A 66-residue minibinder against a Roadblock/LAMTOR2 domain protein

The starting design lays its third helix along a largely helical face of the target, a Roadblock/LAMTOR2 domain-containing protein from Methanosarcinales.

Target sequence: MSQTTIDQLNALLADMTARVDCIRGIVISSADGLKIADRFRDHSYDTPIAHAISASIVGLANKSVHNLDLPPSDRIVIYTGGGIVAVFNLGNASLLALLDPDANVGLAMIELQHAAEKVKKVMRL

Starting binder: SQELFAQAWAELKRVVDEGEPKEKFDEVAERYKKEFDERFDDPSGKRVVDIIIEHHAGLYELNQNN

A model of the two together, with the target as the first chain:
Amino acid sequence: MSQTTIDQLNALLADMTARVDCIRGIVISSADGLKIADRFRDHSYDTPIAHAISASIVGLANKSVHNLDLPPSDRIVIYTGGGIVAVFNLGNASLLALLDPDANVGLAMIELQHAAEKVKKVMRL
Amino acid sequence: SQELFAQAWAELKRVVDEGEPKEKFDEVAERYKKEFDERFDDPSGKRVVDIIIEHHAGLYELNQNN
């Protein structure tokens, strides 16, 4: 993947975190759980773990729904008392966002869906 | 360490996709845990290796049950 593409993705994630206050961080990961781009508000977050988790969630979800005779998962939302995790299947990549526990999930998902579409265009997926 | 992560992911994926015996899966998983621990002093990276192994173990189990 070209450095220009990676720069475009990092700029997109920076814009998202600046515009959507409830987003604590976003990662874009390869299907193998490696970093493509990321942005976290808190510099202490360990992003390799987030990238591995993003790929794992999508892969296991896809296998699970395949065993139920369903097409691959489109998106996944995980609610916890300490935060909300939204994951988007981009095909050969994934987008994971960590959200505040009190986030307006409906509004956040609209913004994240738009971001996922832009990411797919930039990555030509 | 990113090279080791990519290698572990690819090899464990191959073991699962090819339907190799569980003993082979366990052997490969332990080899990557040991190699990482011997080459790196990186608690965060240890967790990444564990996530990679757990992910593919989950896929392995899903293949066995369906």
């Amino acid at each position: 993947m070209s450095q220009t593409t990676i720069d475009q993705l990092n700029a997109l994630l920076a814009d998202m975190t600046a515009r959507v206050d409830c987003i604590r961080g976003i990662v874009i990961s390869s299907a193998d759980g490696l970093k493509i781009a990321d942005r976290f508000r808190d510099h202490s977050y360990d992003t390799p773990i987030a990238h591995a988790i993003s790929a794992s969630i999508v892969g296991l979800a896809n296998k699970s729904v395949h065993n139920l005779d369903l097409p691959p998962s489109d998106r996944i939302v995980i609610y916890t008392g300490g935060g909300i995790v939204a994951v988007f299947n981009l095909g050969n990549a994934s987008l994971l966002a960590l959200l505040d526990p009190d986030a307006n999930v409906g509004l956040a998902m609209i913004e994240l869906q738009h971001a996922a579409e832009k990411v797919k265009k930039v990555m030509r997926l | 360490s990113q090279e080791l992560f990519a290698q572990a992911w690819a090899e464990l994926k191959r073991v699962v996709d090819e339907g190799e015996p569980k003993e082979k899966f366990d052997e490969v998983a332990e080899r990557y845990k040991k190699e990482f621990d011997e080459r790196f002093d990186d608690p965060s990276g240890k967790r990444v290796v564990d996530i990679i192994i757990e992910h593919h173990a989950g896929l392995y189990e899903l293949n066995q049950n369906n």

Binder residues S44, R47, V48, I51, H55, L59 and L62 follow the target from D46 to K63, while W9 reaches over from the binder's first helix to target D32 and A55. All structures and binding changes here are computed predictions, not measurements. Each variant is made from, and compared with, the best design so far, which we will call the template. Changes are always to the binder.

1. I51F puts an aromatic ring in place of the isoleucine that rests on target A52 and I53. Against the template, it is predicted to give a far poorer binder. No reliable bound arrangement emerges, perhaps because the ring is too bulky for this spot between the helices.

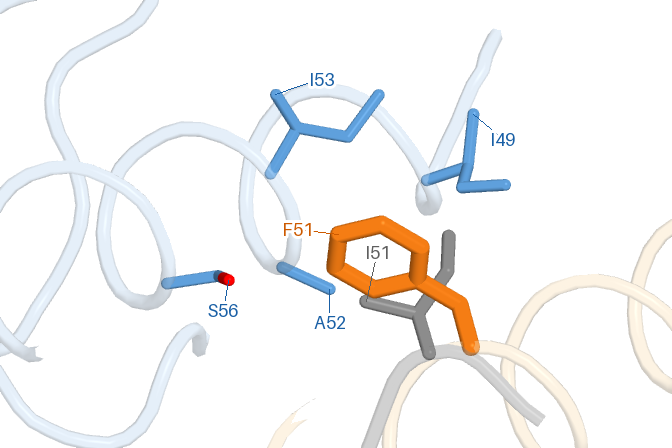
I51F near target I49, A52, I53 and S56, with the old side chain gray, the new one orange and target residues blue. Only one of the repeated predictions is pictured each time, with dashes for its possible hydrogen bonds; the text goes by what most predictions agree on, which may be fewer bonds.

2. L59H replaces a leucine lying against target L60 and K63. Think of it as a large downgrade to predicted binding. The binder cannot be placed with confidence; a polar imidazole probably makes a poor partner for a leucine and the aliphatic stem of a lysine.

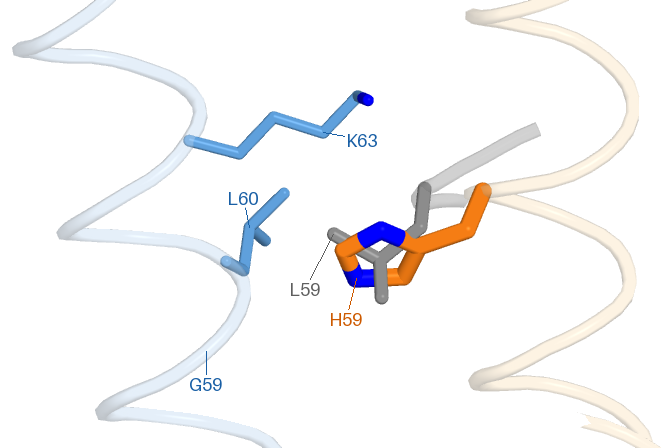
L59H beside target G59, L60 and K63.

3. L62Y changes the leucine near the end of helix 3 that touches target K63. Its computed effect on binding is strongly unfavorable. There is no dependable complex to inspect, though the long, rigid tyrosine may be hard to accommodate against the lysine.

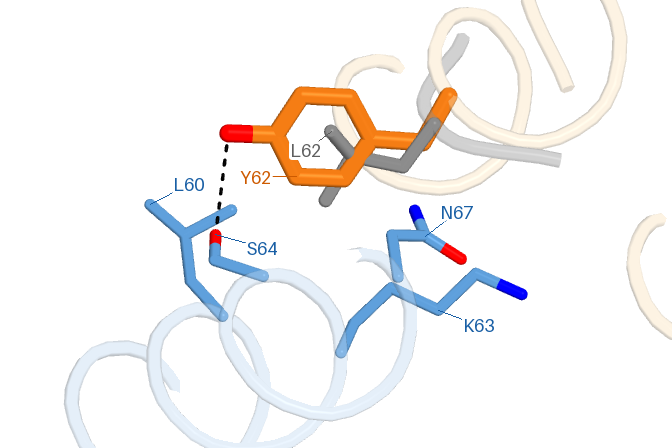
L62Y with target L60, K63, S64 and N67.

4. I51M offers target A52 and I53 a flexible, unbranched side chain instead of isoleucine. Following this change, the modelled complex shows severely impaired binding, and its geometry is uncertain. Since phenylalanine also fails, the site seems to need isoleucine's compact, branched shape as well as its hydrophobicity.

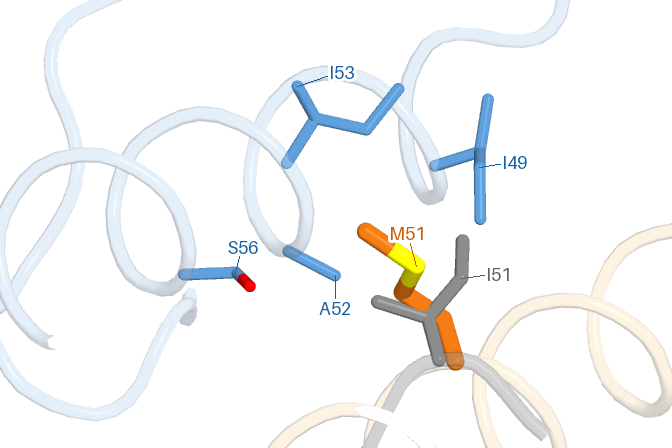
I51M with target I49, A52, I53 and S56.

5. P21S+L59M alters a loop proline with no lasting target contact and the leucine on target L60 and K63. With both in place, the target is predicted to be engaged better, and this becomes the template. S21 stays off the interface, while M59 keeps leucine's partners. Methionine may adapt to them more closely while remaining nonpolar, unlike histidine, but this variant cannot apportion the credit.

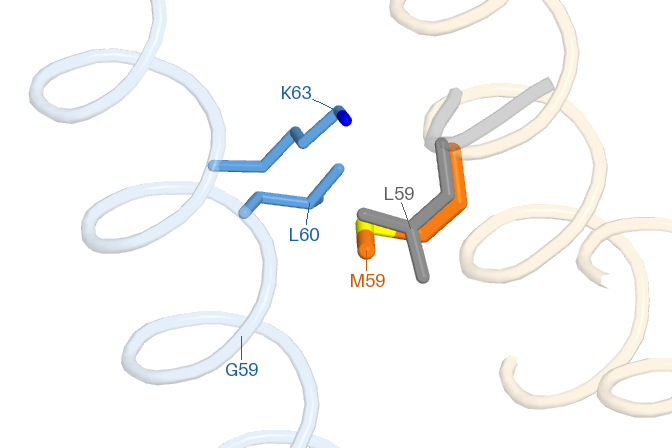
L59M against target G59, L60 and K63.

6. W9F+H55F replaces the tryptophan on target D32 and A55, and the histidine that hydrogen-bonds to target S56 and lies over G59. The pair is expected to leave a much poorer binder than the template. No convincing docking results. Phenylalanine offers less surface at 9 and no side-chain hydrogen bond at 55, and either loss could matter.

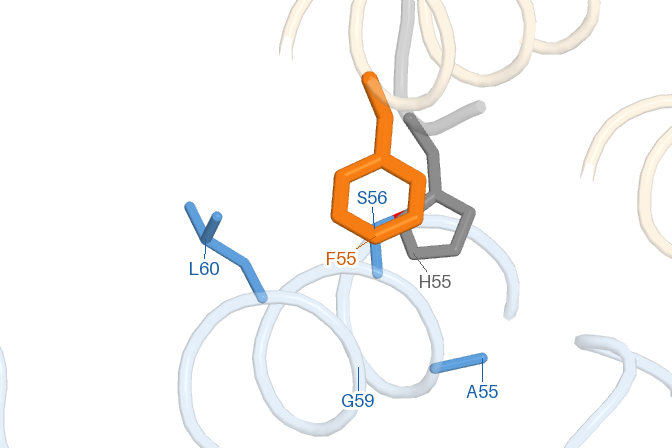
H55F near target A55, S56, G59 and L60.

7. S44T adds a methyl group to the serine that hydrogen-bonds to target D46, early in helix 3. Consider it a predicted upgrade to binding, and it is carried forward. T44 keeps the bond and also packs against target D46 and I49, so the methyl probably adds nonpolar contact without displacing the hydroxyl.

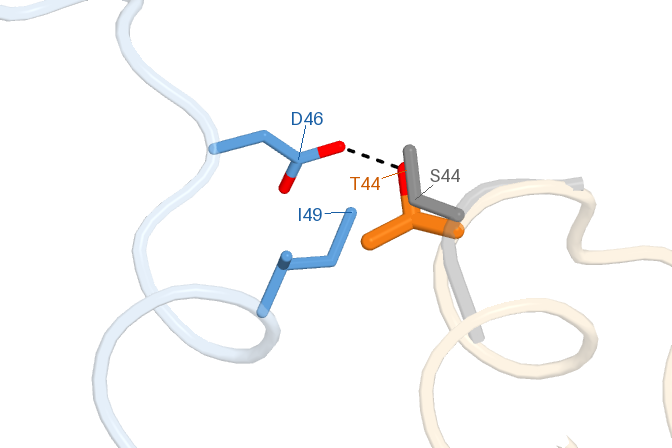
S44T with target D46 and I49.

8. V48L+M59L enlarges the valine on target P48 and I49, and restores leucine where methionine now touches target G59, L60 and K63. The predicted effect on binding is unfavorable. L48 keeps valine's partners, but L59 loses target G59 and binder H55 loses target L60, while binder F5 gains target G33 and A52. This suggests a small shift in seating, which either change could cause.

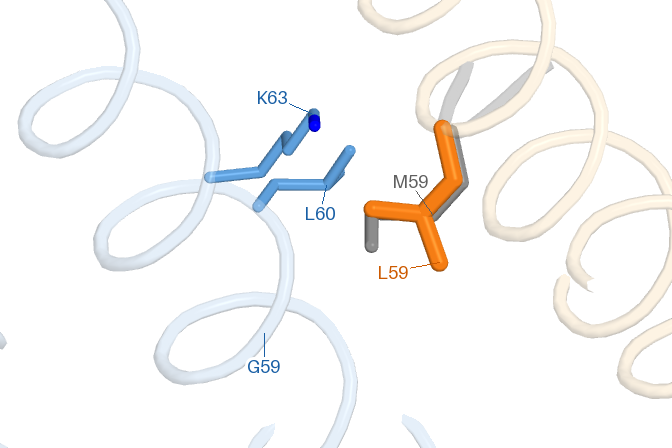
M59L beside target G59, L60 and K63.

9. P43E+H55Y changes a helix 3 proline that makes no regular target contact, and the histidine that bonds to target S56 and touches G59 and L60. Afterwards, the computed complex shows greatly impaired binding. E43 remains unengaged, Y55 meets target S56 and G59 without the hydrogen bond, and binder I51 loses target I53. The missing bond is a plausible cause, though the glutamate could contribute.

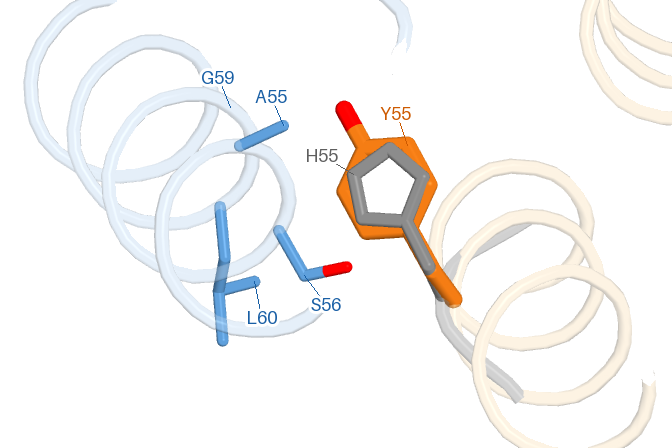
H55Y with target A55, S56, G59 and L60.

10. H55Y alone replaces that same partner of target S56, leaving binder P43 intact. With it in place, the target is predicted to be engaged far worse than by the template. The binding mode is unresolved, but tyrosine is sufficient for a large loss, probably because it cannot reproduce histidine's short reach to the serine.

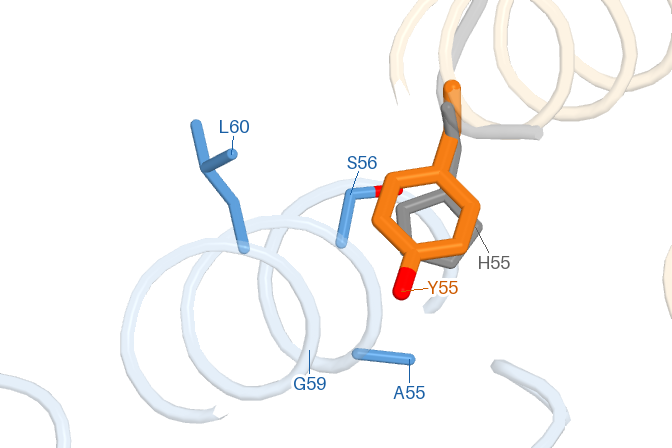
H55Y as a single change, near target A55, S56, G59 and L60.

11. F5W enlarges a helix 1 phenylalanine that only grazes target L34. Against the template, it is predicted to make a better binder, and it is kept. W5 rests on both L34 and P48 of the target; the larger indole apparently spans the gap between loop and helix.

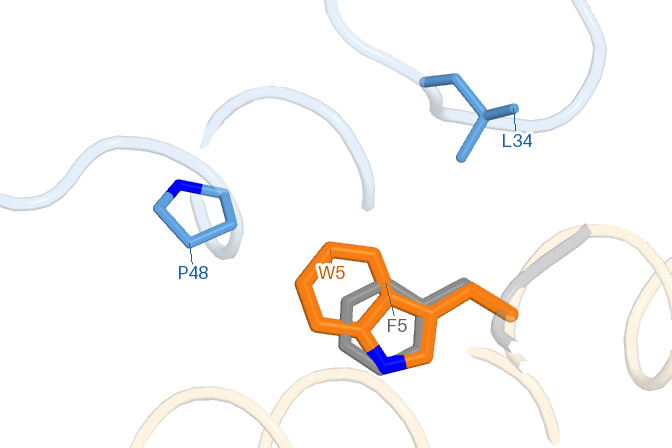
F5W with target L34 and P48.

12. H55Y+M59L changes the histidine on target S56, G59 and L60 together with the methionine on target L60 and K63. Think of the pair as a major downgrade to modelled binding. Both positions keep their packing partners, yet the hydrogen bond to S56 disappears. That again points to the bond, although leucine's share is not separated.

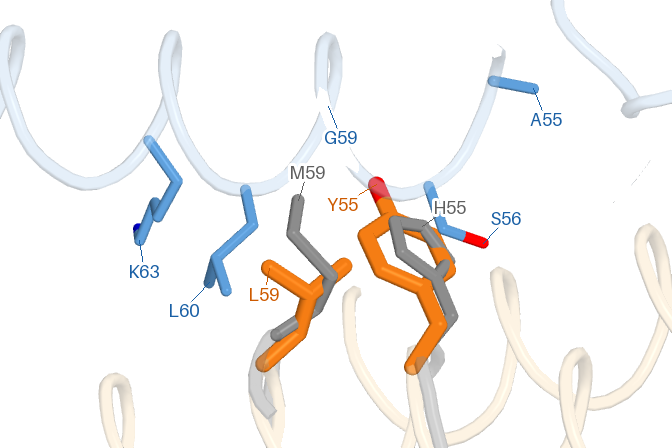
H55Y+M59L with target A55, S56, G59, L60 and K63.

13. Q2R+L62V replaces a helix 1 glutamine that brushes target L34 and K35, and shortens the leucine on target K63. The expected effect on binding is strongly unfavorable. R2 packs against target L34 and hydrogen-bonds to the K35 backbone, and V62 still reaches K63, so the contacts do not explain the loss. Valine's low helix propensity is one possibility.

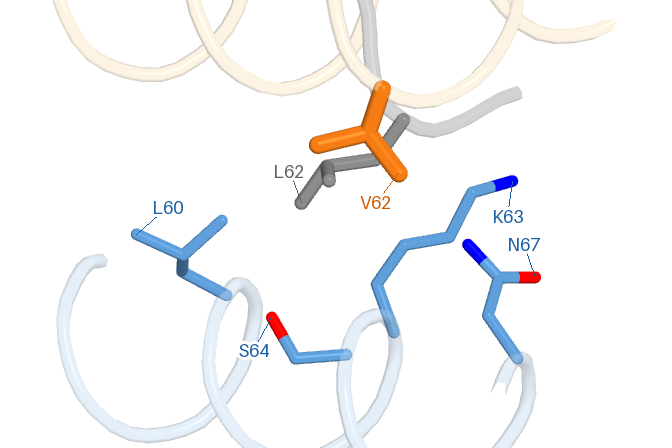
L62V near target L60, K63, S64 and N67.

14. H55R+L62K puts positive charges in place of the histidine bonded to target S56 and the leucine on target K63. Following these changes, predicted binding is badly impaired. The binder finds no well-defined position. Arginine may be too long for its site, or the new lysine may repel K63.

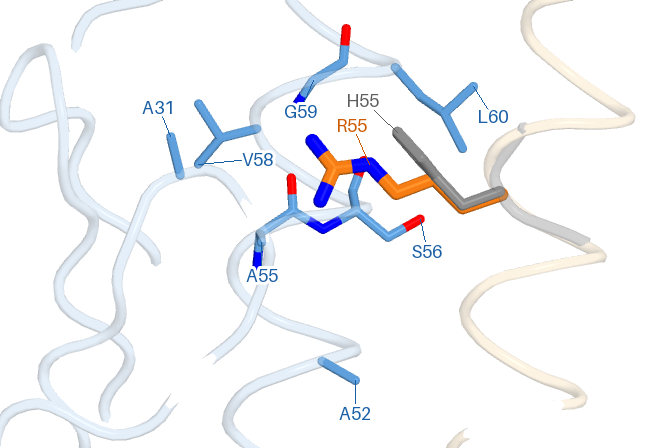
H55R, laid onto the earlier design's pose, with target A31, A52, A55, S56, V58, G59 and L60.

15. A10S adds a hydroxyl to a helix 1 alanine with no persistent target contact. With it in place, the target is predicted to be engaged about as well as before, and the template stays. S10 finds no target partner either, which probably explains the indifference.

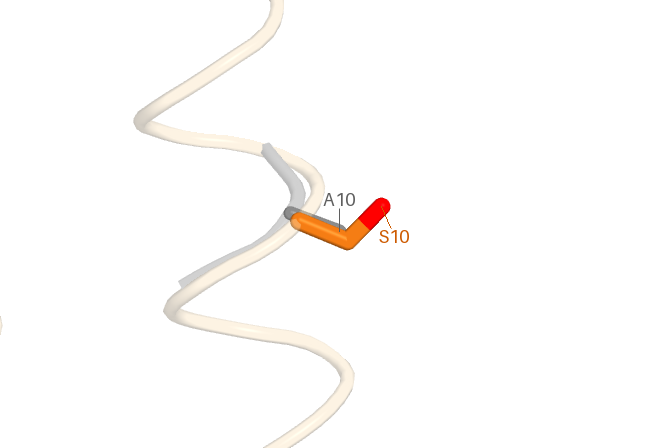
A10S, with no target residue close enough to draw.

16. L4I exchanges another helix 1 residue outside the interface for its isomer. It is predicted to leave the binder essentially unchanged, and is not adopted. I4 also stays clear of the target, so the altered branching presumably matters little.

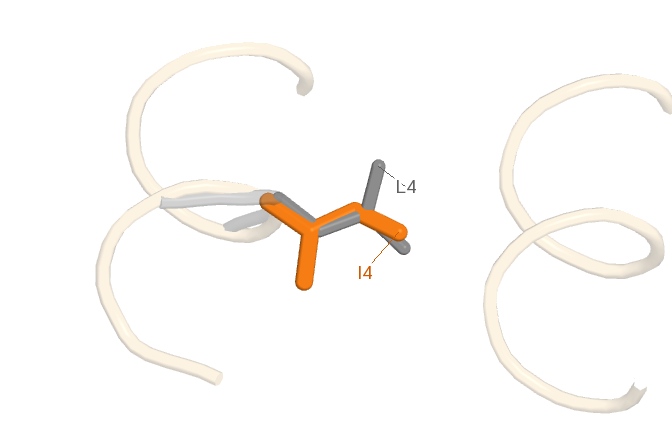
L4I, with no target residue near enough to show.

17. T44Y replaces the threonine that hydrogen-bonds to target D46 and, in this template, also touches P48 and I49. Regard it as a steep downgrade to predicted binding. Y44 loses all those contacts and touches only target T47. Its hydroxyl probably lies too far from the backbone to serve as serine's or threonine's does.

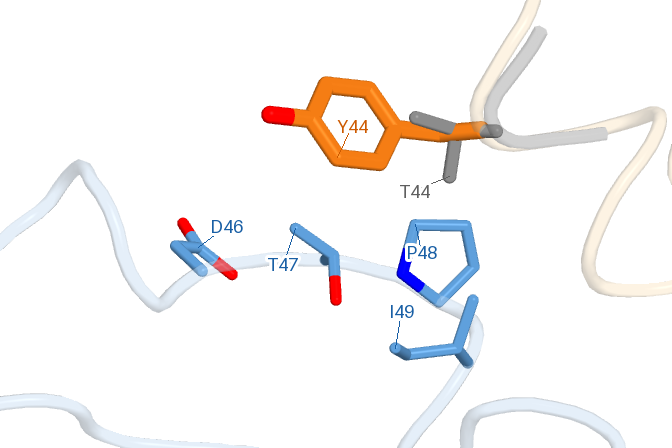
T44Y with target D46, T47, P48 and I49.

The best design overall is F5W+P21S+S44T+L59M, which has a confidently modelled interface and is predicted to bind far better than the start.

Final binder: SQELWAQAWAELKRVVDEGESKEKFDEVAERYKKEFDERFDDPTGKRVVDIIIEHHAGMYELNQNN

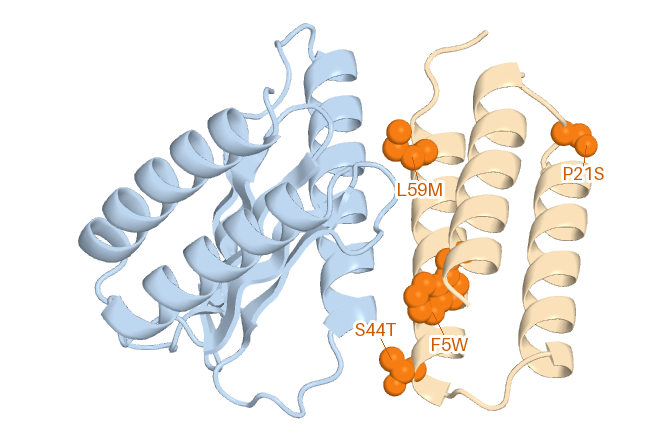
The whole final complex, with the target pale blue, the binder pale orange and the side chains that differ from the start as orange spheres.

For this target, the predictions favor a closely fitted, mostly nonpolar stripe on binder helix 3, anchored by short polar side chains: threonine at 44 for target D46 and histidine at 55 for target S56. Between them, binder R47 and V48 cover target I49, and isoleucine at 51 suits target A52 and I53. Further along, target L60 and K63 are best met by aliphatic side chains, with leucine at 62 and methionine at 59, although methionine's advantage is never isolated. On helix 1, the favored design has tryptophans at 5 and 9, extending the interface to the target loop carrying D32 and L34.

The predictions argue against tyrosine at binder positions 44, 55 or 62, phenylalanine or methionine at 51, and histidine at 59. Every variant that replaces H55 or L62 fares much worse. Added bulk is favored where it reaches nearby surface while preserving the original chemistry, as with T44 and W5.